Target: DNA-binding transcriptional ArsR family regulator from *Oceanotoga teriensis*, possibly one domain of it: MLIINKNILKKLKAISHEERLNILKTLIKEPTCVCELNKNSNYSQPNLSKHLKILKDADIIDYKKEGNKVIYFIIDKKIIEVLKILSI

Starting nanobody, the first reference, numbered sequentially along the chain: QVQLVESGGGLVRPGGSLRLSCAASGSDSVIYIMGWYRQAPGKQRELVARIKVTGSANYADSVKGRFTISRDNAKNAVYLQMNSLKPEDTAVYYCNARTAFGYRAGYWGQGTQVTVSS

Here is the predicted structure of the unmutated complex.
């Protein structure tokens, strides 16, 4: 009997969006504050918070507070390798 | 808590080669940058080479064309191939790793001595 890991399905769904892939493209380079994500994004401001929540709920990214800044970073090592394989 | 263990240092004649290795353990988070720094007696520690998790690498001008940095993300290991060694390359070489939690200070190894001498 084949059992699909529900966490993997959730992760695949989370990265299956152009704007979320653009966020991950930024975050794979370095931990990035939400202020910088807002400045350099092609996505709308209301949608940024939604996309970050989807990625966080899938355990792909996390954040920390550093002073007044909220800094996001990737926590899923396998997702990084997937992004590299897909040339993102 | 990230622990870094360097190996591969030693004594070599000018024009020779050495390969440094550094393995990281204890990291629950992504190691965004791994790199090599060196410090000669009486000098400040200086960057030699660094490599991002993406594979993008940067080198000090003094080692370009002679040194090659690489990393194995599955093993959390970084390597420095040092060719055409010169006496001015003599130093203690330190491995450094930066995670999101330690991005400013990073984590340091104990260092490995490289001596290039006739």
């Amino acid at each position: 009997m084949l059992i699909i890991n529900k966490n993997i399905l959730k992760k695949l769904k989370a990265i299956s969006h152009e704007e979320r892939l653009n966020i991950l493209k930024t975050l794979i380079k370095e931990p990035t504050c939400v202020c910088e994500l807002n400045k350099n994004s092609n996505y709308s401001q209301p949608n940024l918070s939604k996309h970050l929540k989807i990625l966080k709920d899938a355990d792909i990214i996390d954040y920390k507070k550093e002073g007044n800044k909220v800094i996001y970073f990737i926590i899923d090592k396998k997702i990084i390798e997937v992004l590299k394989i897909l040339s993102i | 808590q990230v622990q870094l263990v360097e190996s591969g240092g030693g004594l070599v004649r000018p024009g020779g080669s050495l390969r440094l290795s550094c393995a990281a353990s204890g990291s629950d988070s992504v190691i965004y940058i791994m790199g090599w720094y060196r410090q000669a007696p009486g000098k400040q520690r200086e960057l030699v080479a660094r490599i991002k998790v993406t594979g993008s690498a940067n080198y000090a001008d003094s080692v370009k064309g002679r040194f090659t940095i690489s990393r194995d993300n599955a093993k959390n290991a970084v390597y420095l191939q040092m060719n055409s060694l010169k006496p001015e390359d003599t130093a203690v070489y330190y491995c450094n790793a930066r995670t999101a939690f330690g991005y400013r200070a990073g984590y340091w190894g104990q260092g490995t001595q490289v001596t290039v001498s006739s």

No binding has been measured for anything described here; structures and effects alike are computed predictions.

## Y32I + V53S

This variant is expected to be a far weaker binder than the reference, which stays unchanged. In the reference, Y32 in CDR1 uses its side chain to hydrogen-bond to the backbone of target L27 and I74, and its ring lies against target I28, K29, E30, P31 and F73. V53 in CDR2 rests on target I80, while its backbone hydrogen-bonds to target K84. The model finds no reliable placement for the variant, so its new contacts cannot be read. A likely factor is that isoleucine can neither hydrogen-bond through its side chain nor offer an aromatic ring, but the two substitutions are not separated.

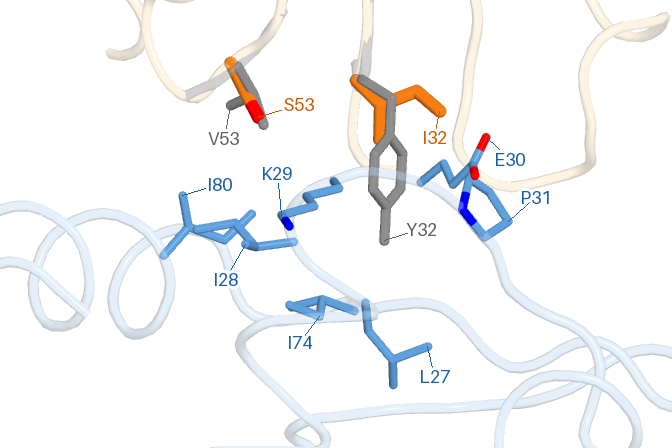
Y32I + V53S laid onto the reference pose, with old side chains gray, new ones orange and target residues, including L27, P31, I74 and I80, blue. In every panel, a dashed line is a polar contact in that particular model; only those that persist from model to model count as bonds in the text.

## G55D

The predicted effect of this CDR2 substitution is positive, and G55D is carried into the reference. G55 has no lasting contact with the target. D55 forms a salt bridge with target K84, on a helix, and the backbone of binder D28 gains a hydrogen bond to target K77. The simplest inference is that a negative side chain suits the positively charged K84.

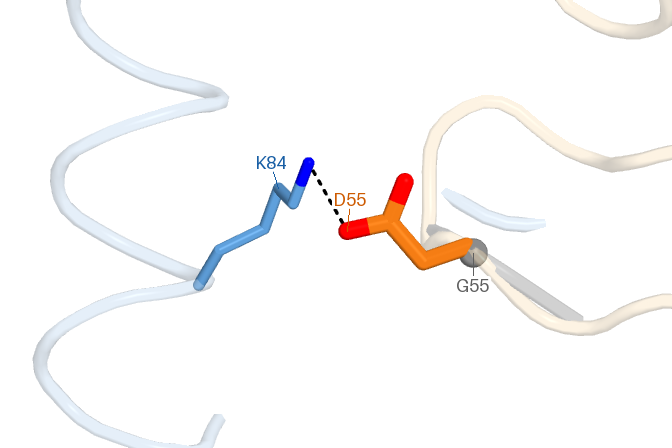
G55D in CDR2, shown with target K84.

## Y32W + F101S

This pair is predicted to weaken binding greatly, and the reference is kept. W32 still lies against target I28, E30 and P31, but the side-chain hydrogen bonds to the backbone of L27 and I74 are gone, as is contact with K29 and F73. In CDR3, F101 rests on target K64 and F73; S101 keeps only a backbone hydrogen bond to K64. Contacts from binder D28 to K77 and from binder Y103 to E30 also disappear. Tryptophan is aromatic but larger than tyrosine, and probably does not fit in the same way, though the loss belongs to the pair.

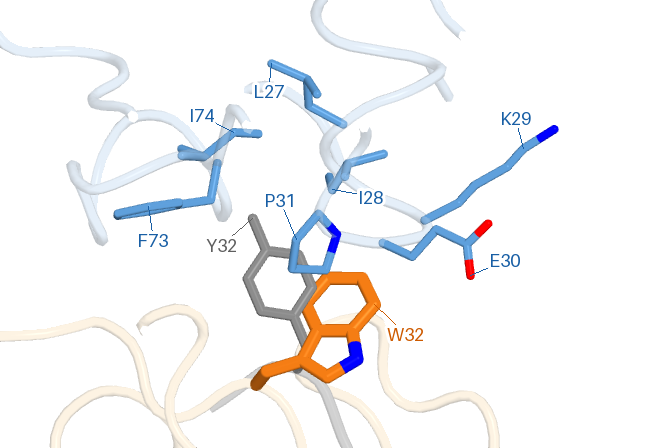
Y32W in CDR1, shown with target residues including L27, I28, P31, F73 and I74.

## D28E + V53N

The variant is expected to have reduced affinity, so the reference remains as it was. E28 makes only marginal contact with target K77, losing the backbone hydrogen bond that D28 had. N53 keeps its backbone hydrogen bond to K84 and adds one from its side chain to the backbone of target I28, but gives up the hydrophobic contact with I80. Binder V30 gains contact with I74, while Y103 loses E30. A polar side chain may be a poor exchange beside I80; the share of each substitution is unknown.

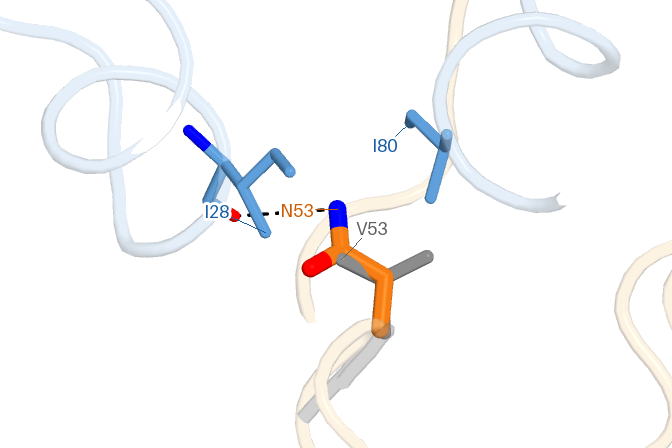
V53N in CDR2, shown with target I28 and I80.

## V53D

Alone, this substitution is predicted to be severely harmful, and V53 stays in the reference. V53 touches target I80 with its side chain and reaches K84 through its backbone. With D53, the model no longer settles on a dependable arrangement, so no replacement contacts can be assigned. Placing a negative charge where valine met hydrophobic I80 is a plausible cause. The nearby positive charge of K84 evidently does not compensate in the prediction.

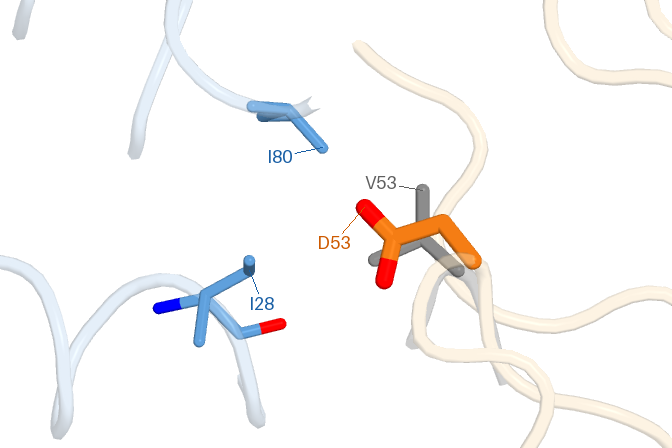
V53D laid onto the reference pose, shown with target I28 and I80.

## D55Q

This variant is expected to be a much weaker binder, and D55 is retained. Glutamine has no charge, so the salt bridge to target K84 is lost and only slight contact remains. The backbone hydrogen bonds from V53 to K84 and from D28 to K77 go as well, while V30 gains contact with I74 and K77. Losing the charge pairing is the clearest explanation, although the wider changes suggest that it is not the whole one.

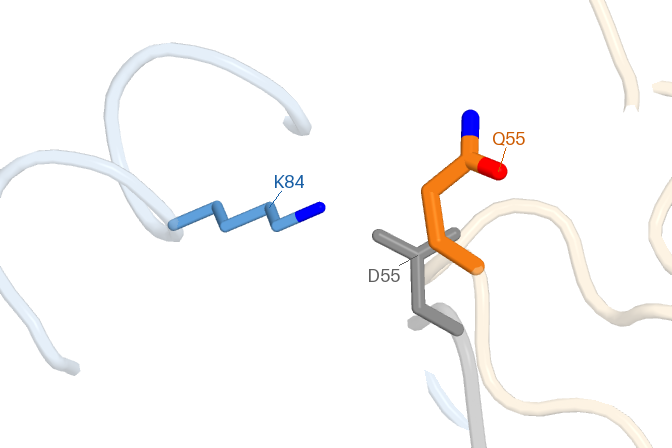
D55Q in CDR2, shown with target K84.

## F101L

Binding is predicted to be about as strong with this CDR3 substitution as without it; the reference keeps F101. The phenylalanine lies against target K64 and F73, whereas L101 keeps K64 and loses F73. Both side chains are hydrophobic, which may be enough here, so an aromatic ring does not appear essential at this position.

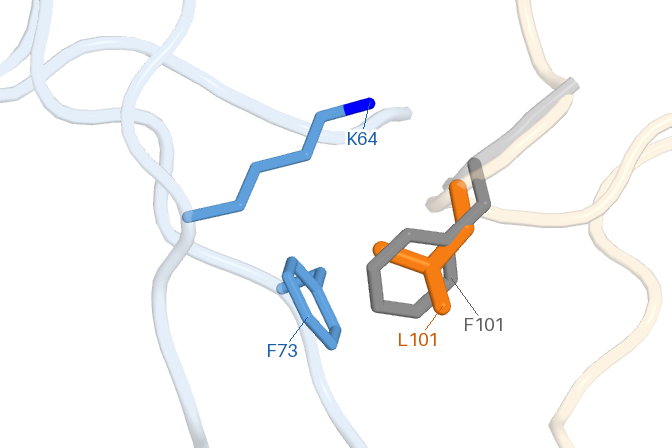
F101L in CDR3, shown with target K64 and F73.

## D28I

This CDR1 substitution is predicted to be harmless, with no clear gain or loss, and D28 stays in the reference. The backbone hydrogen bond from D28 to target K77 is lost, and binder I28 only grazes that lysine. Meanwhile N76, in the framework, gains a hydrogen bond to K77. One contact may offset the other, and a negative charge seems unnecessary at position 28.

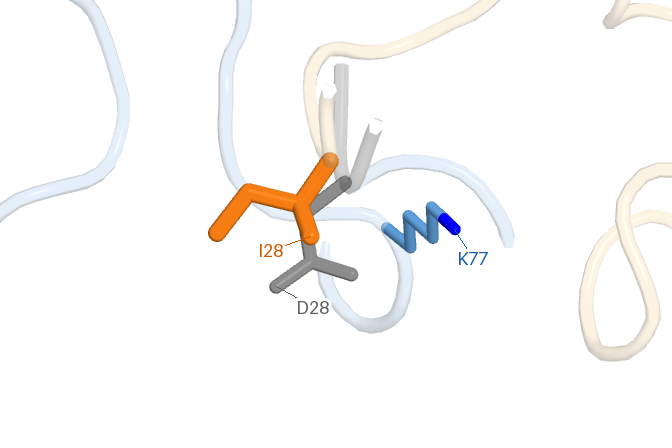
D28I in CDR1, shown with target K77.

## Y32S + Y103H

Together these substitutions are expected to reduce affinity strongly; neither is adopted. In the reference, Y32 combines hydrogen bonds to the backbone of target L27 and I74 with broad contact, and Y103 in CDR3 hydrogen-bonds to target E30 while lying against E30 and P31. No trustworthy placement is predicted for the variant. Serine is much smaller than tyrosine and has no ring, a probable handicap at position 32, but the effect of H103 cannot be judged separately.

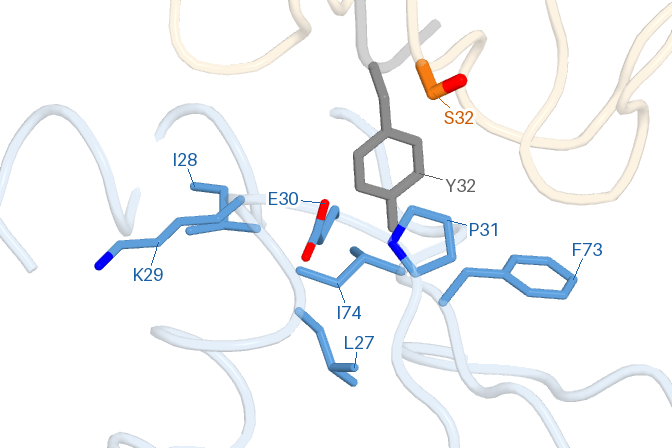
Y32S in CDR1, shown with target residues including L27, E30, P31, F73 and I74.

## S29M + Y32D

The predicted effect is strongly negative, and the reference is unchanged. S29 has only fleeting contact with target K77, while M29 rests on I75. D32 forms a salt bridge with target K64, but the contacts made by Y32 are absent and the whole binder sits differently on the target. The new charge pairing evidently does not make up for the former arrangement in the prediction. Because the pose shifts, the loss cannot be assigned to either residue.

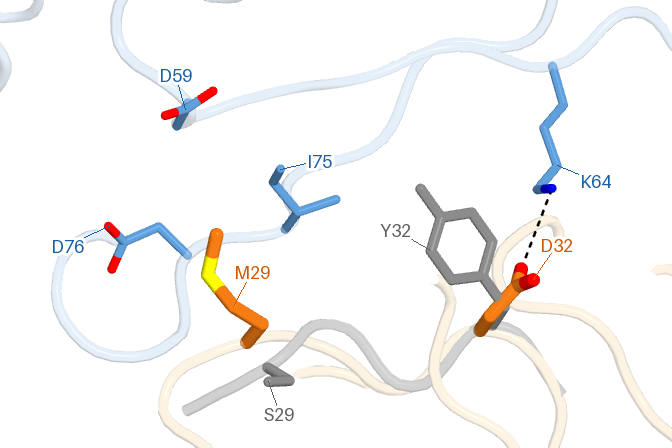
S29M + Y32D in its own pose, with the old binder laid onto it and target D59, K64, I75 and D76 shown.

## A100Q

This single CDR3 substitution is predicted to weaken binding greatly, so A100 is kept. The small alanine lies against target P31 and F73, and its backbone hydrogen-bonds to K64. Q100 keeps F73 but loses P31 and the backbone bond. Its neighbor Y103 also loses its contact with E30 and P31, while V30 gains K77. The longer, polar glutamine probably disturbs a place that suits a small side chain.

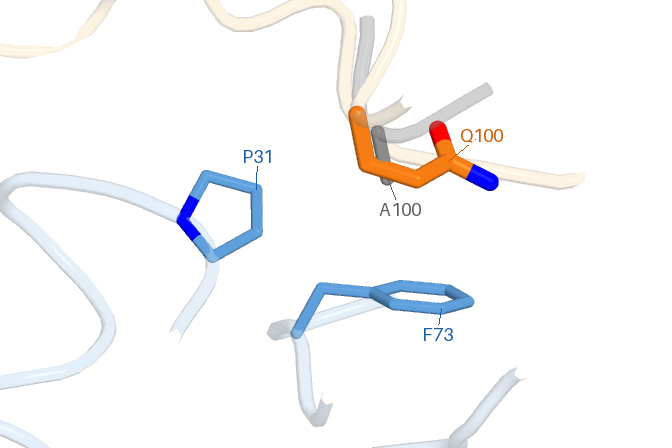
A100Q in CDR3, shown with target P31 and F73.

## F101S

On its own, this substitution is expected to make a weaker binder, though the predicted loss is smaller than for Y32W + F101S. The reference retains F101. S101 has only faint contact with target K64 and none with F73, and the backbone hydrogen bond from D28 to K77 is lost. Serine is small and polar, so it probably cannot replace the hydrophobic contact that phenylalanine provides and leucine partly preserves.

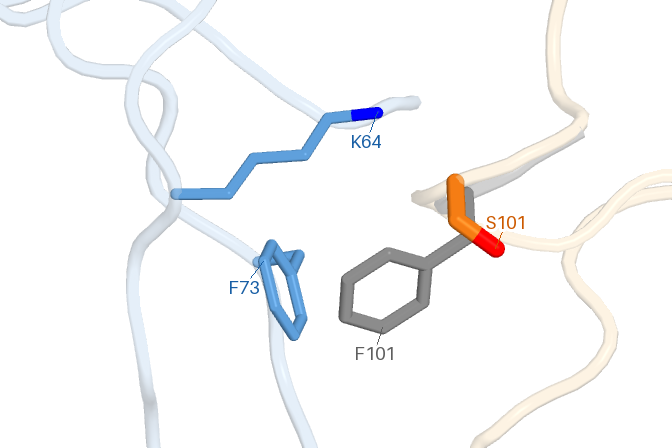
F101S in CDR3, shown with target K64 and F73.

## A100W + Y103K

This pair is predicted to be very harmful to binding and is not carried forward. W100 still lies against target P31, but loses F73 and the backbone hydrogen bond to K64. K103 makes no lasting contact, giving up both the hydrogen bond to E30 and the surface shared with E30 and P31. The bulk of tryptophan may be unsuitable at position 100, and lysine lacks the aromatic ring of Y103; the two effects remain entangled.

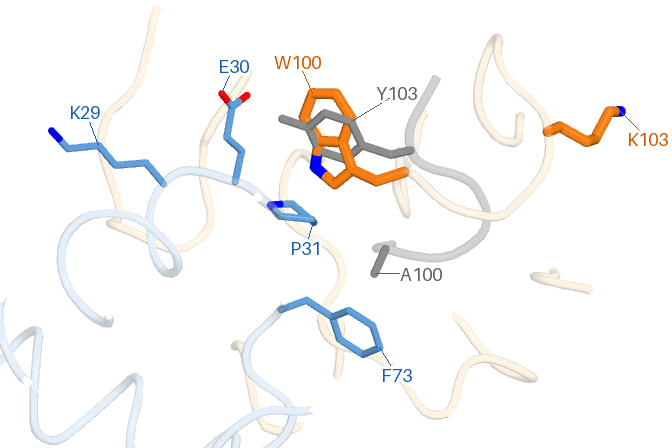
A100W + Y103K in CDR3, shown with target K29, E30, P31 and F73.

## Y103W

The substitution is predicted to strengthen binding, and Y103W joins G55D in the reference. W103 loses the hydrogen bond to target E30 but still lies against E30 and P31. The larger aromatic surface of tryptophan may more than repay the lost bond, although the listed contacts alone do not show a gain.

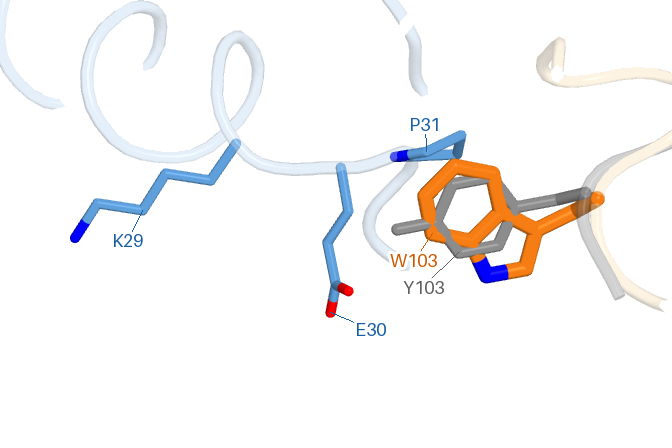
Y103W in CDR3, shown with target K29, E30 and P31.

## Y32F + W103I

This variant is expected to be a far weaker binder, leaving the reference as it was. F32 keeps its ring against target P31 and F73, but has no hydroxyl group and loses the hydrogen bonds to the backbone of L27 and I74. I103 has only slight contact with P31, and the backbone bond from D28 to K77 disappears. Lost hydrogen bonding at 32 and lost aromatic surface at 103 both plausibly contribute.

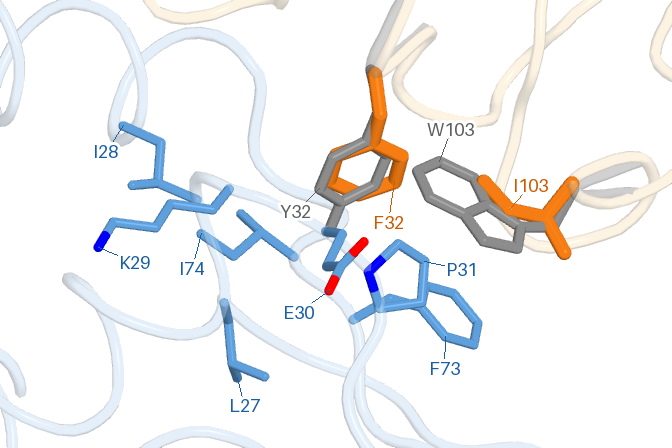
Y32F + W103I, shown with target residues including L27, E30, P31, F73 and I74.

## Y32R + F101S

The pair is predicted to be strongly detrimental, and both original residues stay. The model gives no dependable placement, so neither R32 nor S101 can be assigned contacts. Arginine replaces an aromatic side chain with a positively charged one close to target K29, which may be unfavorable. F101S is already predicted to be harmful alone, but the larger loss here cannot be divided with certainty.

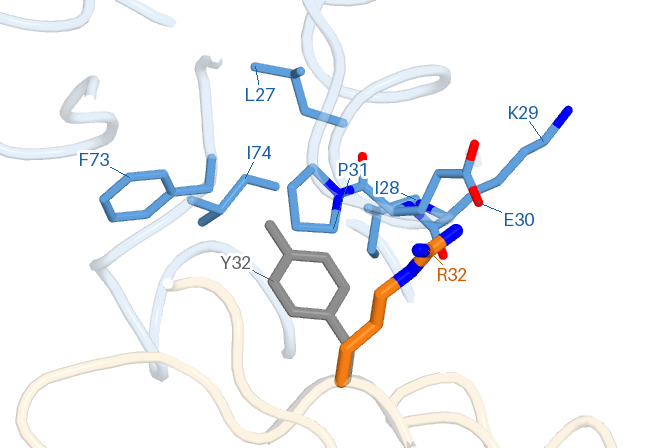
Y32R laid onto the reference pose, shown with target residues including L27, K29, P31, F73 and I74.

## D28F + F101M

Together, these substitutions are expected to enhance affinity, and both enter the reference alongside G55D and Y103W. F28 makes no lasting contact with the target, and the backbone bond from D28 to K77 is lost. M101 keeps target K64 but not F73. Elsewhere, S29 now rests on I75, and the backbone of framework N73 hydrogen-bonds to K77. These new contacts may help, but which substitution brings them about is not resolved.

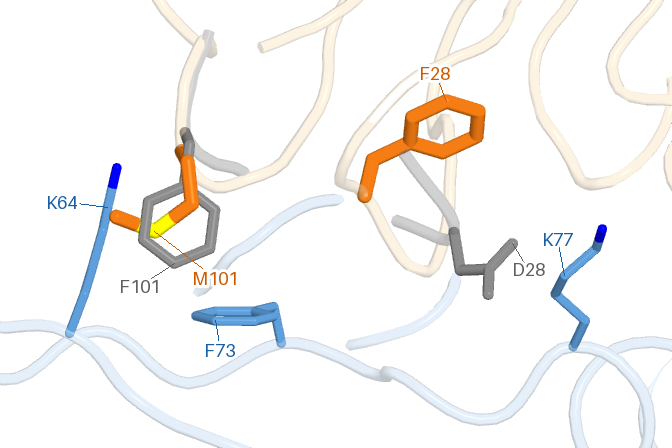
D28F + F101M, shown with target K64, F73 and K77.

## M101S + W103R

Binding is predicted to be much weaker with this pair, so M101 and W103 remain. S101 has only light contact with target K64 and F73, while R103 loses the contact with E30 and P31. Y32 also loses I28, and N73 loses its backbone bond to K77. Replacing two largely hydrophobic side chains with polar or charged ones probably weakens this CDR3 surface, even though R103 could in principle attract E30.

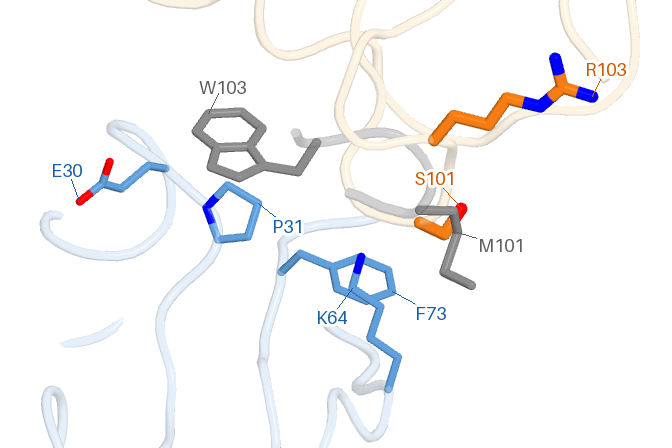
M101S + W103R in CDR3, shown with target E30, P31, K64 and F73.

## S29A

This CDR1 substitution is predicted to leave affinity essentially unchanged, and S29 stays in the reference. Both S29 and A29 rest on target I75. Their similar small size may explain the result, with the serine hydroxyl apparently not needed.

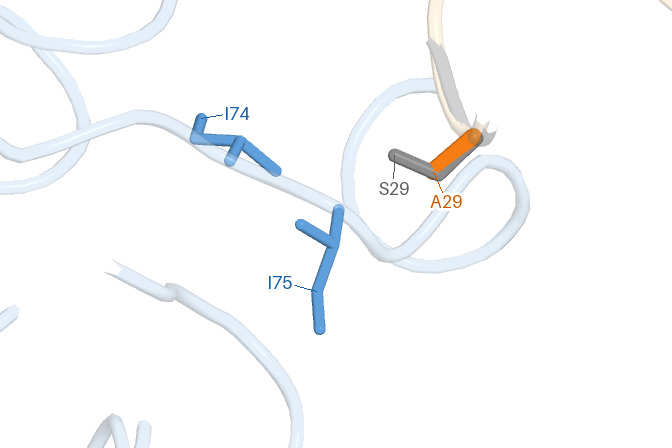
S29A in CDR1, shown with target I74 and I75.

## The final design

The best design overall carries D28F + G55D + F101M + Y103W and is predicted to bind far more strongly than the starting nanobody: QVQLVESGGGLVRPGGSLRLSCAASGSFSVIYIMGWYRQAPGKQRELVARIKVTDSANYADSVKGRFTISRDNAKNAVYLQMNSLKPEDTAVYYCNARTAMGWRAGYWGQGTQVTVSS

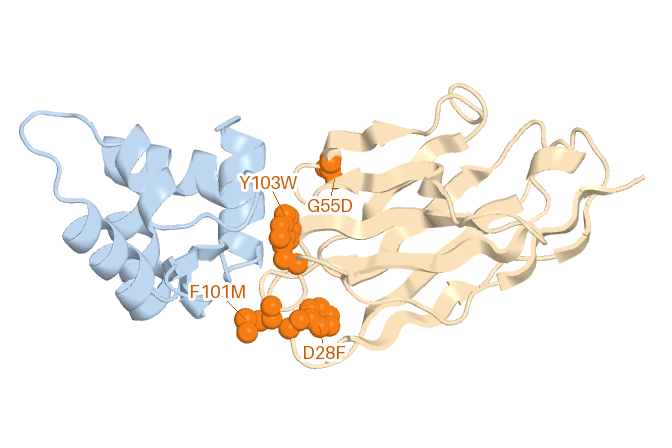
The whole final complex, with the target pale blue, the binder pale orange and the side chains changed from the start as orange spheres.

## What this target wants from a binder

The predictions favor tyrosine at position 32, where a ring and side-chain hydrogen bonding serve target L27 to P31, F73 and I74 together. Six replacements there, including phenylalanine and tryptophan, accompany large predicted losses, but always with a second substitution.

In CDR2, position 53 favors a small hydrophobic side chain against I80. Aspartate is harmful there alone; serine and asparagine were tried only in pairs. Position 55 favors aspartate, whose negative charge pairs with K84; neutral glycine and glutamine are both predicted to be worse.

In CDR3, position 100 favors small alanine near P31 and F73. Glutamine is harmful alone, and tryptophan is suspect but paired. Position 101 favors a hydrophobic side chain near K64: leucine matches phenylalanine, methionine appears in the improved pair, and serine is harmful alone. Position 103 favors a broad aromatic side chain against E30 and P31, with tryptophan ahead of tyrosine; histidine, lysine, isoleucine and arginine appear only in weaker pairs.

Positions 28 and 29 look more tolerant. Isoleucine at 28 and alanine at 29 change little, while the benefit of F28 is not separable from that of M101. The main things to avoid are polar or charged replacements at 53 and 101, loss of the negative charge at 55, and extra bulk at 100.